# Side-chain recognition between a minibinder and a four-helix bundle

The target was a four-helix bundle protein from a Verrucomicrobiota bacterium.

Target sequence: MEEFTEFAAFQRCRAFACELAKLLKKGRFARDPELVHQMRKAMISVYANFAEGFERDGNKEFAQFLSQAKGSVGELRGQMLYAFDNGLISHQELEVIDRLGVEASRMLGGLMRYLNDSDLQGRKFKLRRLHADAERNFQDPPRDDVPQKGAH

Starting minibinder sequence: MPDREFSTLAEVFAYIYDEVARSGGPAPSTQALVDMIDDAIAAEAREVESPEERERLDEDHDDALGALSVLSYVLQHDREAALRFLARAIERFR

Computed backbone of the complex, before any changes:
Amino acid sequence: MEEFTEFAAFQRCRAFACELAKLLKKGRFARDPELVHQMRKAMISVYANFAEGFERDGNKEFAQFLSQAKGSVGELRGQMLYAFDNGLISHQELEVIDRLGVEASRMLGGLMRYLNDSDLQGRKFKLRRLHADAERNFQDPPRDDVPQKGAH
Amino acid sequence: MPDREFSTLAEVFAYIYDEVARSGGPAPSTQALVDMIDDAIAAEAREVESPEERERLDEDHDDALGALSVLSYVLQHDREAALRFLARAIERFR
């Protein structure tokens, strides 16, 4: 069965959300329950938009929902900076969580760029579509002379 | 011959290609593969001399992460499609 959880971009979003959830359980966050509520809404929005986008039939629709998920990651990053500025998390906690947020944001952006652009466009990433393309088009043989890096 | 230290994006995707061809998928975790991409970008960044080259490298970084995300999905369903995708990724980052 095809699942949105199979994308590396989702896996990185999930890693970010899981670590963030641990931070939100710390007692200092009792000082600002409104912030916690808003952050949990944004965390849920990341999951929900990824899943909804996956269930849509078009790559461009998927990318549109991923854009909303990426916006929610950005919101969370801003909220964590606010939490740090107000003494709710330490500098070390901010550094760890922001690194994960940056990674999630980049993974979402990369997937969006891929879905919106290039020779790999269309519905080629749905299982039924990938299978049909493989049967119709005969695969190009892999090259034996795999490129090596020349930059040093 | 590069092993687990890669200097270019093409080398990372060539490594993944070989793993998929040999055993059906890469042994490293998603995080390890992301780290390999980050390391290759860092190595390539050492040769960047202009803002235009930096912008191109940043685009390559994003494209590589997107390619990894698509690959992780395709591998669950169609090994031959994954190999074709990887061959194209190697050429893209050459």

All complexes described here were modelled, and all binding outcomes were predicted from those models rather than measured.

## 1. S72->A

If S72->A were made, the models indicated, binding would probably be compromised. In the binder's third helix, S72 had hydrogen-bonded to the backbone of target E6 and A8. Alanine, lacking the hydroxyl, made no steady contact, and binder T30 also lost its hold on target A8 and Q11. The hydroxyl appeared to be an anchor, and the starting design remained the parent sequence.

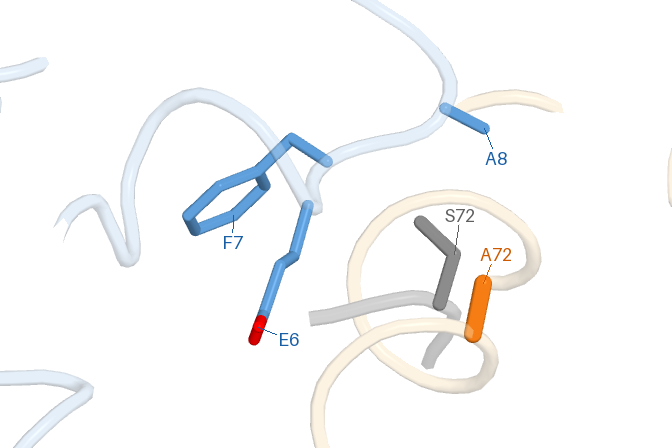
S72->A beside target E6, F7 and A8, with the old side chain in gray, the new in orange and target residues in blue. In every panel, a dashed line is a polar contact in that particular model; only those that persist from model to model count as bonds in the text.

## 2. D62->E

Benchmarked against the parent sequence, the D62->E variant ranked higher for predicted binding. D62, in the binder's third helix, had formed a salt bridge with target R106. Glutamate, longer by a methylene, instead lay against target R113 and paired with its charge. The binder shifted, and its H61 lost a hydrogen bond to R106, but the new pairing apparently outweighed this. The variant became the parent sequence.

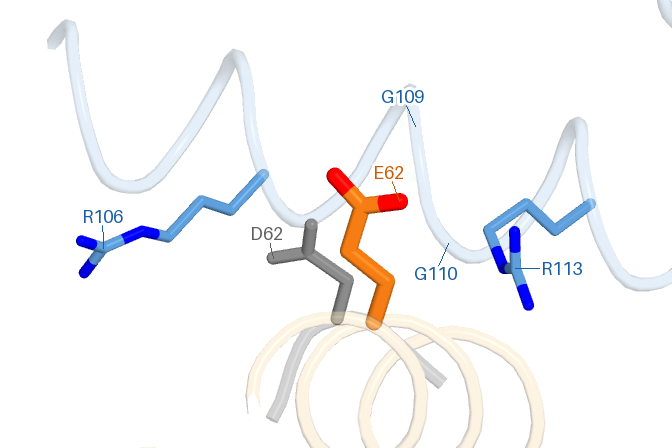
D62->E with target R106, G109, G110 and R113.

## 3. R4->T

Should the binder carry R4->T, its affinity was expected to hold roughly steady. Neither arginine nor threonine at this loop position near the binder's N-terminus had a lasting contact with the target. Although the pose moved, the positive charge seemed dispensable. The parent sequence was kept.

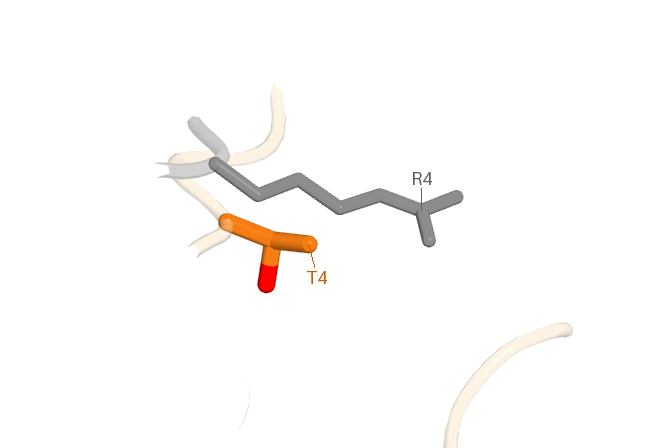
R4->T, with the old binder laid onto the new pose and no target residue near enough to draw.

## 4. E59->Y

With E59->Y in place, the modelled binder plausibly bound about as well as before. E59, in the third helix, had rested against target R113. Tyrosine preserved that contact and added a hydrogen bond through its backbone, while binder E62 and Y73 gained packing on target G109 and F125, respectively. These additions brought no clear advantage, and the mutation was not retained.

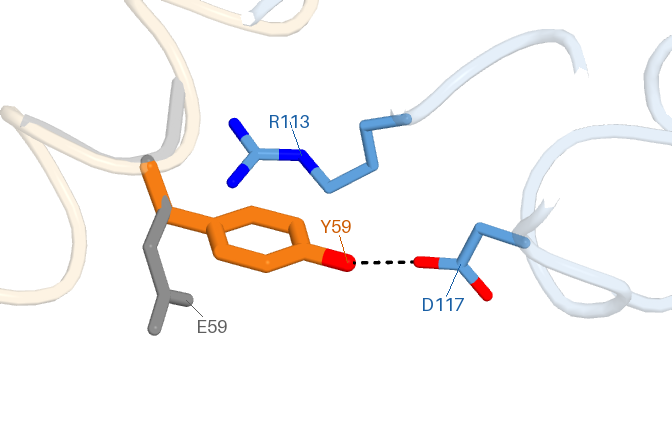
E59->Y near target R113 and D117, with the old binder laid onto the new pose.

## 5. R4->L and I90->F

Once R4->L and I90->F were in the sequence, predicted affinity was lower. Neither the binder's loop position 4 nor position 90 in its fourth helix engaged the target steadily, before or after. The pose shifted, but the contacts did not explain the decline, and neither mutation could be singled out. Both were discarded.

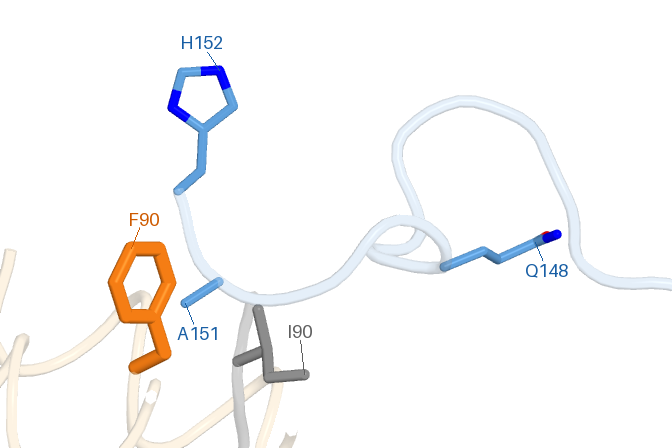
I90->F with target Q148, A151 and H152.

## 6. H77->Q

If H77->Q were made, binding would probably be little changed, according to the models. At the end of the binder's third helix, H77 had leaned on target E2 and hydrogen-bonded to E6. Glutamine did both and also bonded to the backbone of target M1, while binder Y73 gained contact with E6 in a shifted pose. The amide seemed an adequate substitute for the imidazole, but the parent sequence stayed.

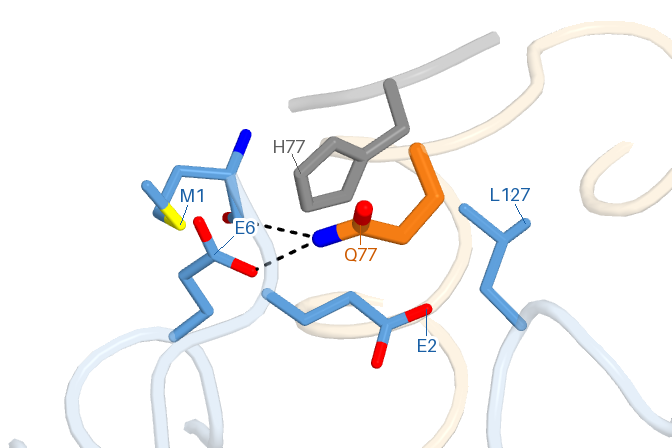
H77->Q among target M1, E2, E6 and L127.

## 7. S72->Y

Set against the parent sequence, the S72->Y variant ranked far lower for predicted binding. The binder could no longer be placed reliably on the target. Tyrosine has a hydroxyl, but carries it beyond a bulky ring, probably too far out to replace the bonds from serine to the backbone of target E6 and A8. Together with the alanine variant, this suggested a need for both small size and hydrogen bonding. Serine was kept.

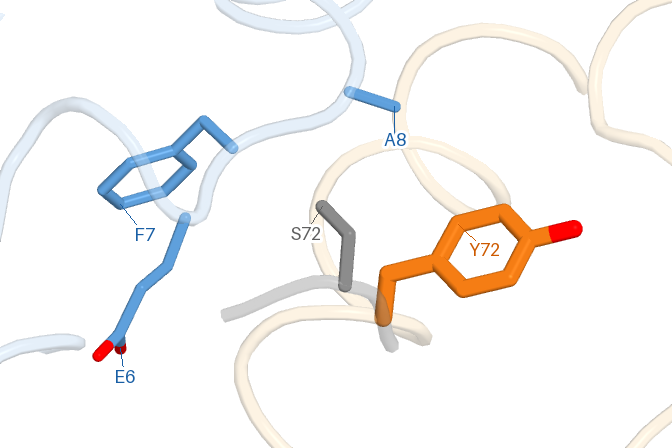
S72->Y beside target E6, F7 and A8.

## 8. F85->Y

Should the binder carry F85->Y, its affinity was predicted to fall. Like phenylalanine, tyrosine at this fourth-helix position lay against target Y114. The pose changed and binder H77 gained contact with target L127, so lost contacts were not the explanation. The added hydroxyl may have been awkward to accommodate in a site suited to nonpolar packing. The mutation was dropped.

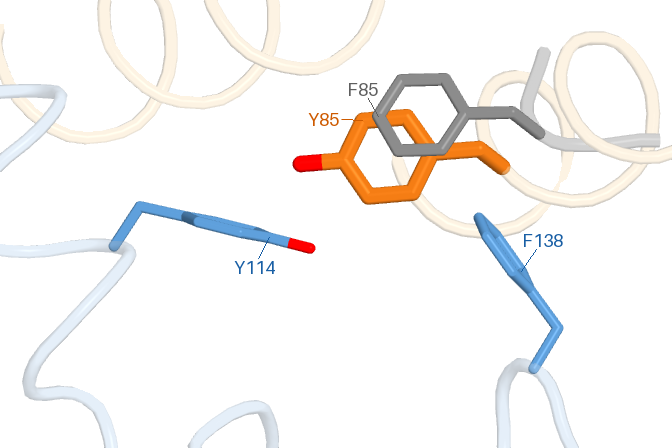
F85->Y with target Y114 and F138.

## 9. E62->R and R88->H

Carrying E62->R and R88->H, the binder was predicted to bind much more weakly. At binder position 62, the salt bridge to target R113 gave way to two positive charges side by side. In the fourth helix, histidine lost the packing of R88 on target F138. The shifted binder formed other salt bridges, from D38 to target R106 and from E59 to R113, without making up the loss. Repulsion was a likely cause, though the mutations were not separated. Neither was kept.

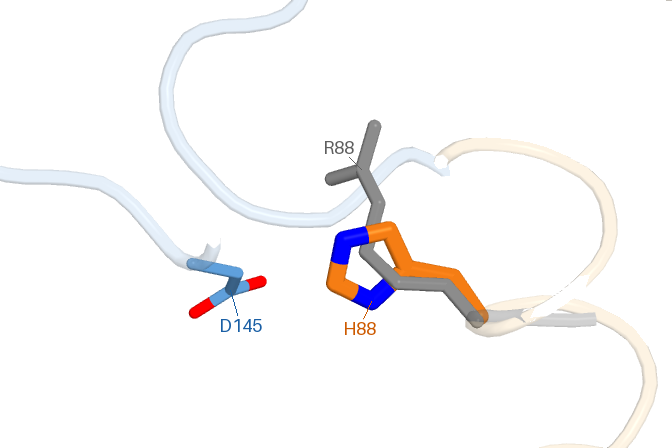
R88->H near target D145, with the old binder laid onto the new pose.

## 10. L65->I

Once L65->I was introduced, computed affinity was much lower. From the binder's third helix, leucine had spanned target R106 and M107, whereas isoleucine reached only M107. The pose shifted, binder T30 let go of target A8 and Q11, and binder H61 traded packing on R106 for a hydrogen bond. Since the two residues are isomers, shape probably mattered: isoleucine branches closer to the backbone and also suits helices less well. Leucine stayed.

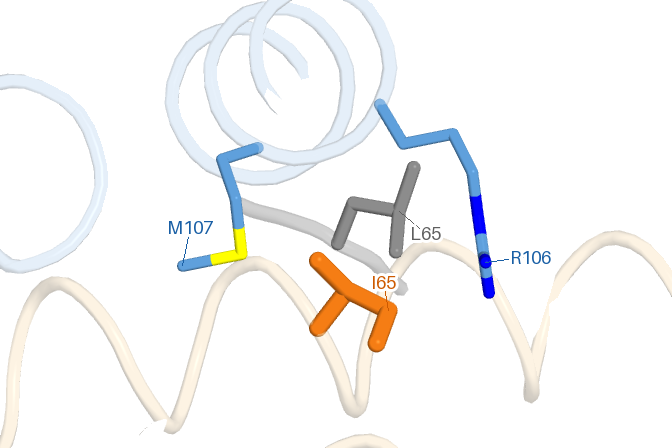
L65->I against target R106 and M107.

## 11. S69->D

If S69->D were made, predicted binding would be severely compromised. S69, in the binder's third helix, had hydrogen-bonded to the backbone of target A8 and A9. Aspartate kept such bonds and pressed on target F7 and A8, but the binder moved, losing the bonds from its S72 to target E6 and its T30 to target Q11. A larger, charged group probably fitted this close approach poorly. The parent sequence was unchanged.

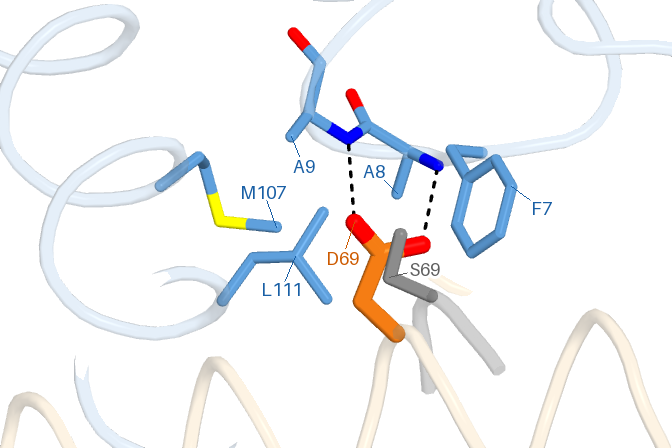
S69->D among target F7, A8, A9, M107 and L111.

## 12. S69->N and E91->G

Compared with the parent sequence, the variant with S69->N and E91->G ranked lower for predicted binding. Asparagine bonded to the backbone of target A8, A9 and M107 and touched L111, yet the pose shifted and binder H61 again exchanged packing on target R106 for a hydrogen bond. Binder position 91 had no steady target contact in either form, although glycine could have weakened the fourth helix. Crowding at 69 or a looser helix might have been responsible, and both mutations were set aside.

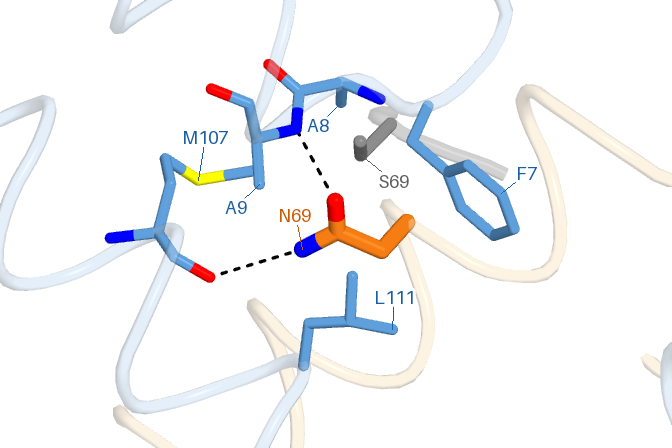
S69->N among target F7, A8, A9, M107 and L111.

## 13. D35->N and S69->I

Should the binder carry D35->N and S69->I, its affinity was expected to fall sharply. No dependable model of the complex emerged. Neutralizing D35, in the binder's second helix, should have eased repulsion from target E103, whereas isoleucine at 69 added bulk and could not form the hydrogen bonds of serine. The latter was the likelier cause, though it was not tested alone. The parent sequence stood.

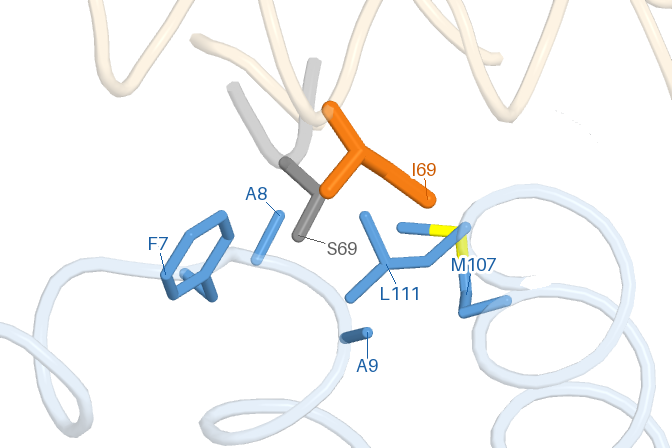
S69->I with target F7, A8, A9, M107 and L111.

## 14. V34->E

With V34->E in place, modelled binding was far weaker. Valine, in the binder's second helix, had nestled against target E103 and M107. Glutamate still touched M107 and gained a salt bridge to target R12, but brought its negative charge close to E103. The pose moved and binder T30 lost its bond to target Q11. The new ion pair apparently could not offset placing a charge in this packing site, and valine was retained.

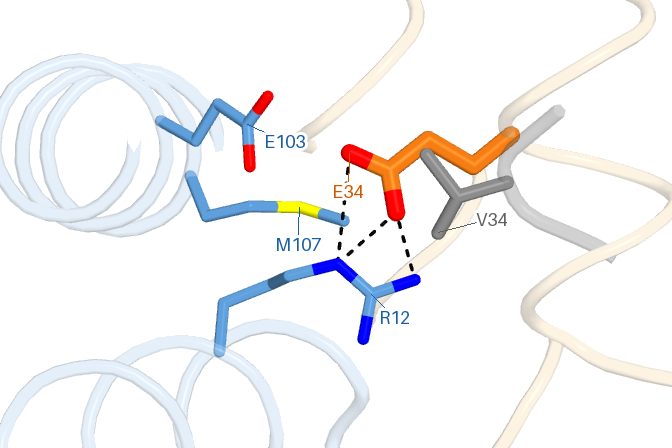
V34->E among target R12, E103 and M107.

## 15. E59->R and S69->K

Once E59->R and S69->K were both present, predicted affinity was far lower. The binder's position on the target became uncertain. Arginine at 59 would have set a positive charge beside target R113, while lysine was probably too long for the space that serine occupied against target A8 and A9. Either could have been disruptive, and neither was carried forward.

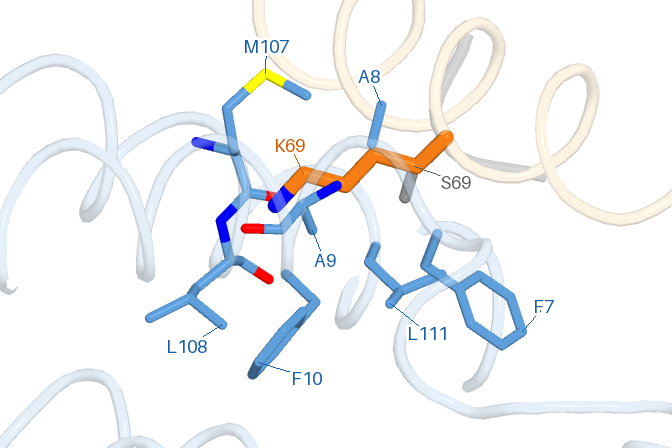
S69->K laid onto the earlier design's pose, with target residues including F7, A8, A9, M107 and L111.

## 16. A67->L and D78->S

If A67->L and D78->S were made together, the models indicated, binding would probably be improved. A67, in the binder's third helix, had made no steady target contact, whereas leucine reached target Y114. In the following loop, serine removed a negative charge that had lain near target E135. The pose adjusted and binder Y73 gained packing on target E6. Added nonpolar contact and reduced repulsion may each have helped, and the pair entered the parent sequence.

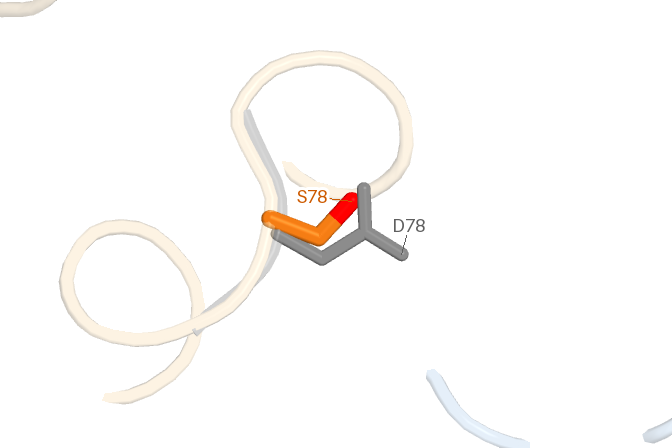
D78->S, with the old binder laid onto the new pose and no target residue near enough to draw.

## 17. F85->L

Benchmarked against this new parent sequence, the F85->L variant ranked higher for predicted binding. Leucine maintained the packing on target Y114, and binder R88 gained contact with target G122. Taken with the earlier tyrosine variant, this suggested that a compact nonpolar side chain suited the site, perhaps especially now that binder L67 also met Y114. The mutation was kept.

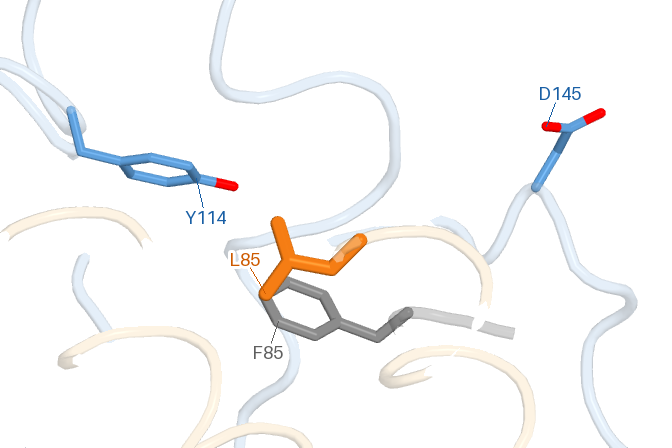
F85->L with target Y114 and D145.

## The resulting design and what the target favored

The best design combined D62->E, A67->L, D78->S and F85->L. It ranked far above the starting binder for predicted binding, and its interface was modelled with confidence.

Final sequence: MPDREFSTLAEVFAYIYDEVARSGGPAPSTQALVDMIDDAIAAEAREVESPEERERLDEDHEDALGLLSVLSYVLQHSREAALRLLARAIERFR

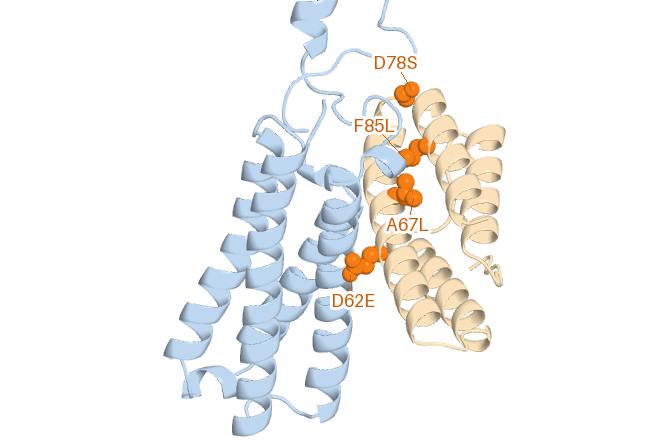
The final complex, with the target in pale blue, the binder in pale orange and side chains changed from the start as orange spheres.

The predictions favored a binder whose third helix carried most of the interface, with serines at 69 and 72 bonding to the target backbone at E6, A8 and A9. Every variant that replaced either serine fared worse, even when the new residue made additional contacts. Binder Y73 covered target E2, E6, F7 and F54 throughout this region in the final model, though it was never varied.

Around these anchors, the models preferred well-fitted nonpolar side chains: binder V34 and L65 against target M107, and L85 against target Y114, which L67 and V70 also touched. Near target R113 they favored acidic binder residues, with E62 packing against it and D63 supplying the salt bridge in the final complex. Threonine at binder position 4, tyrosine at 59 and glutamine at 77 were tolerated without clear gain.

The predictions argued against bulk at binder positions 69 and 72, negative charge at 34 or 69, isoleucine at 65, tyrosine at 85 and, less certainly, positive charge facing target R113.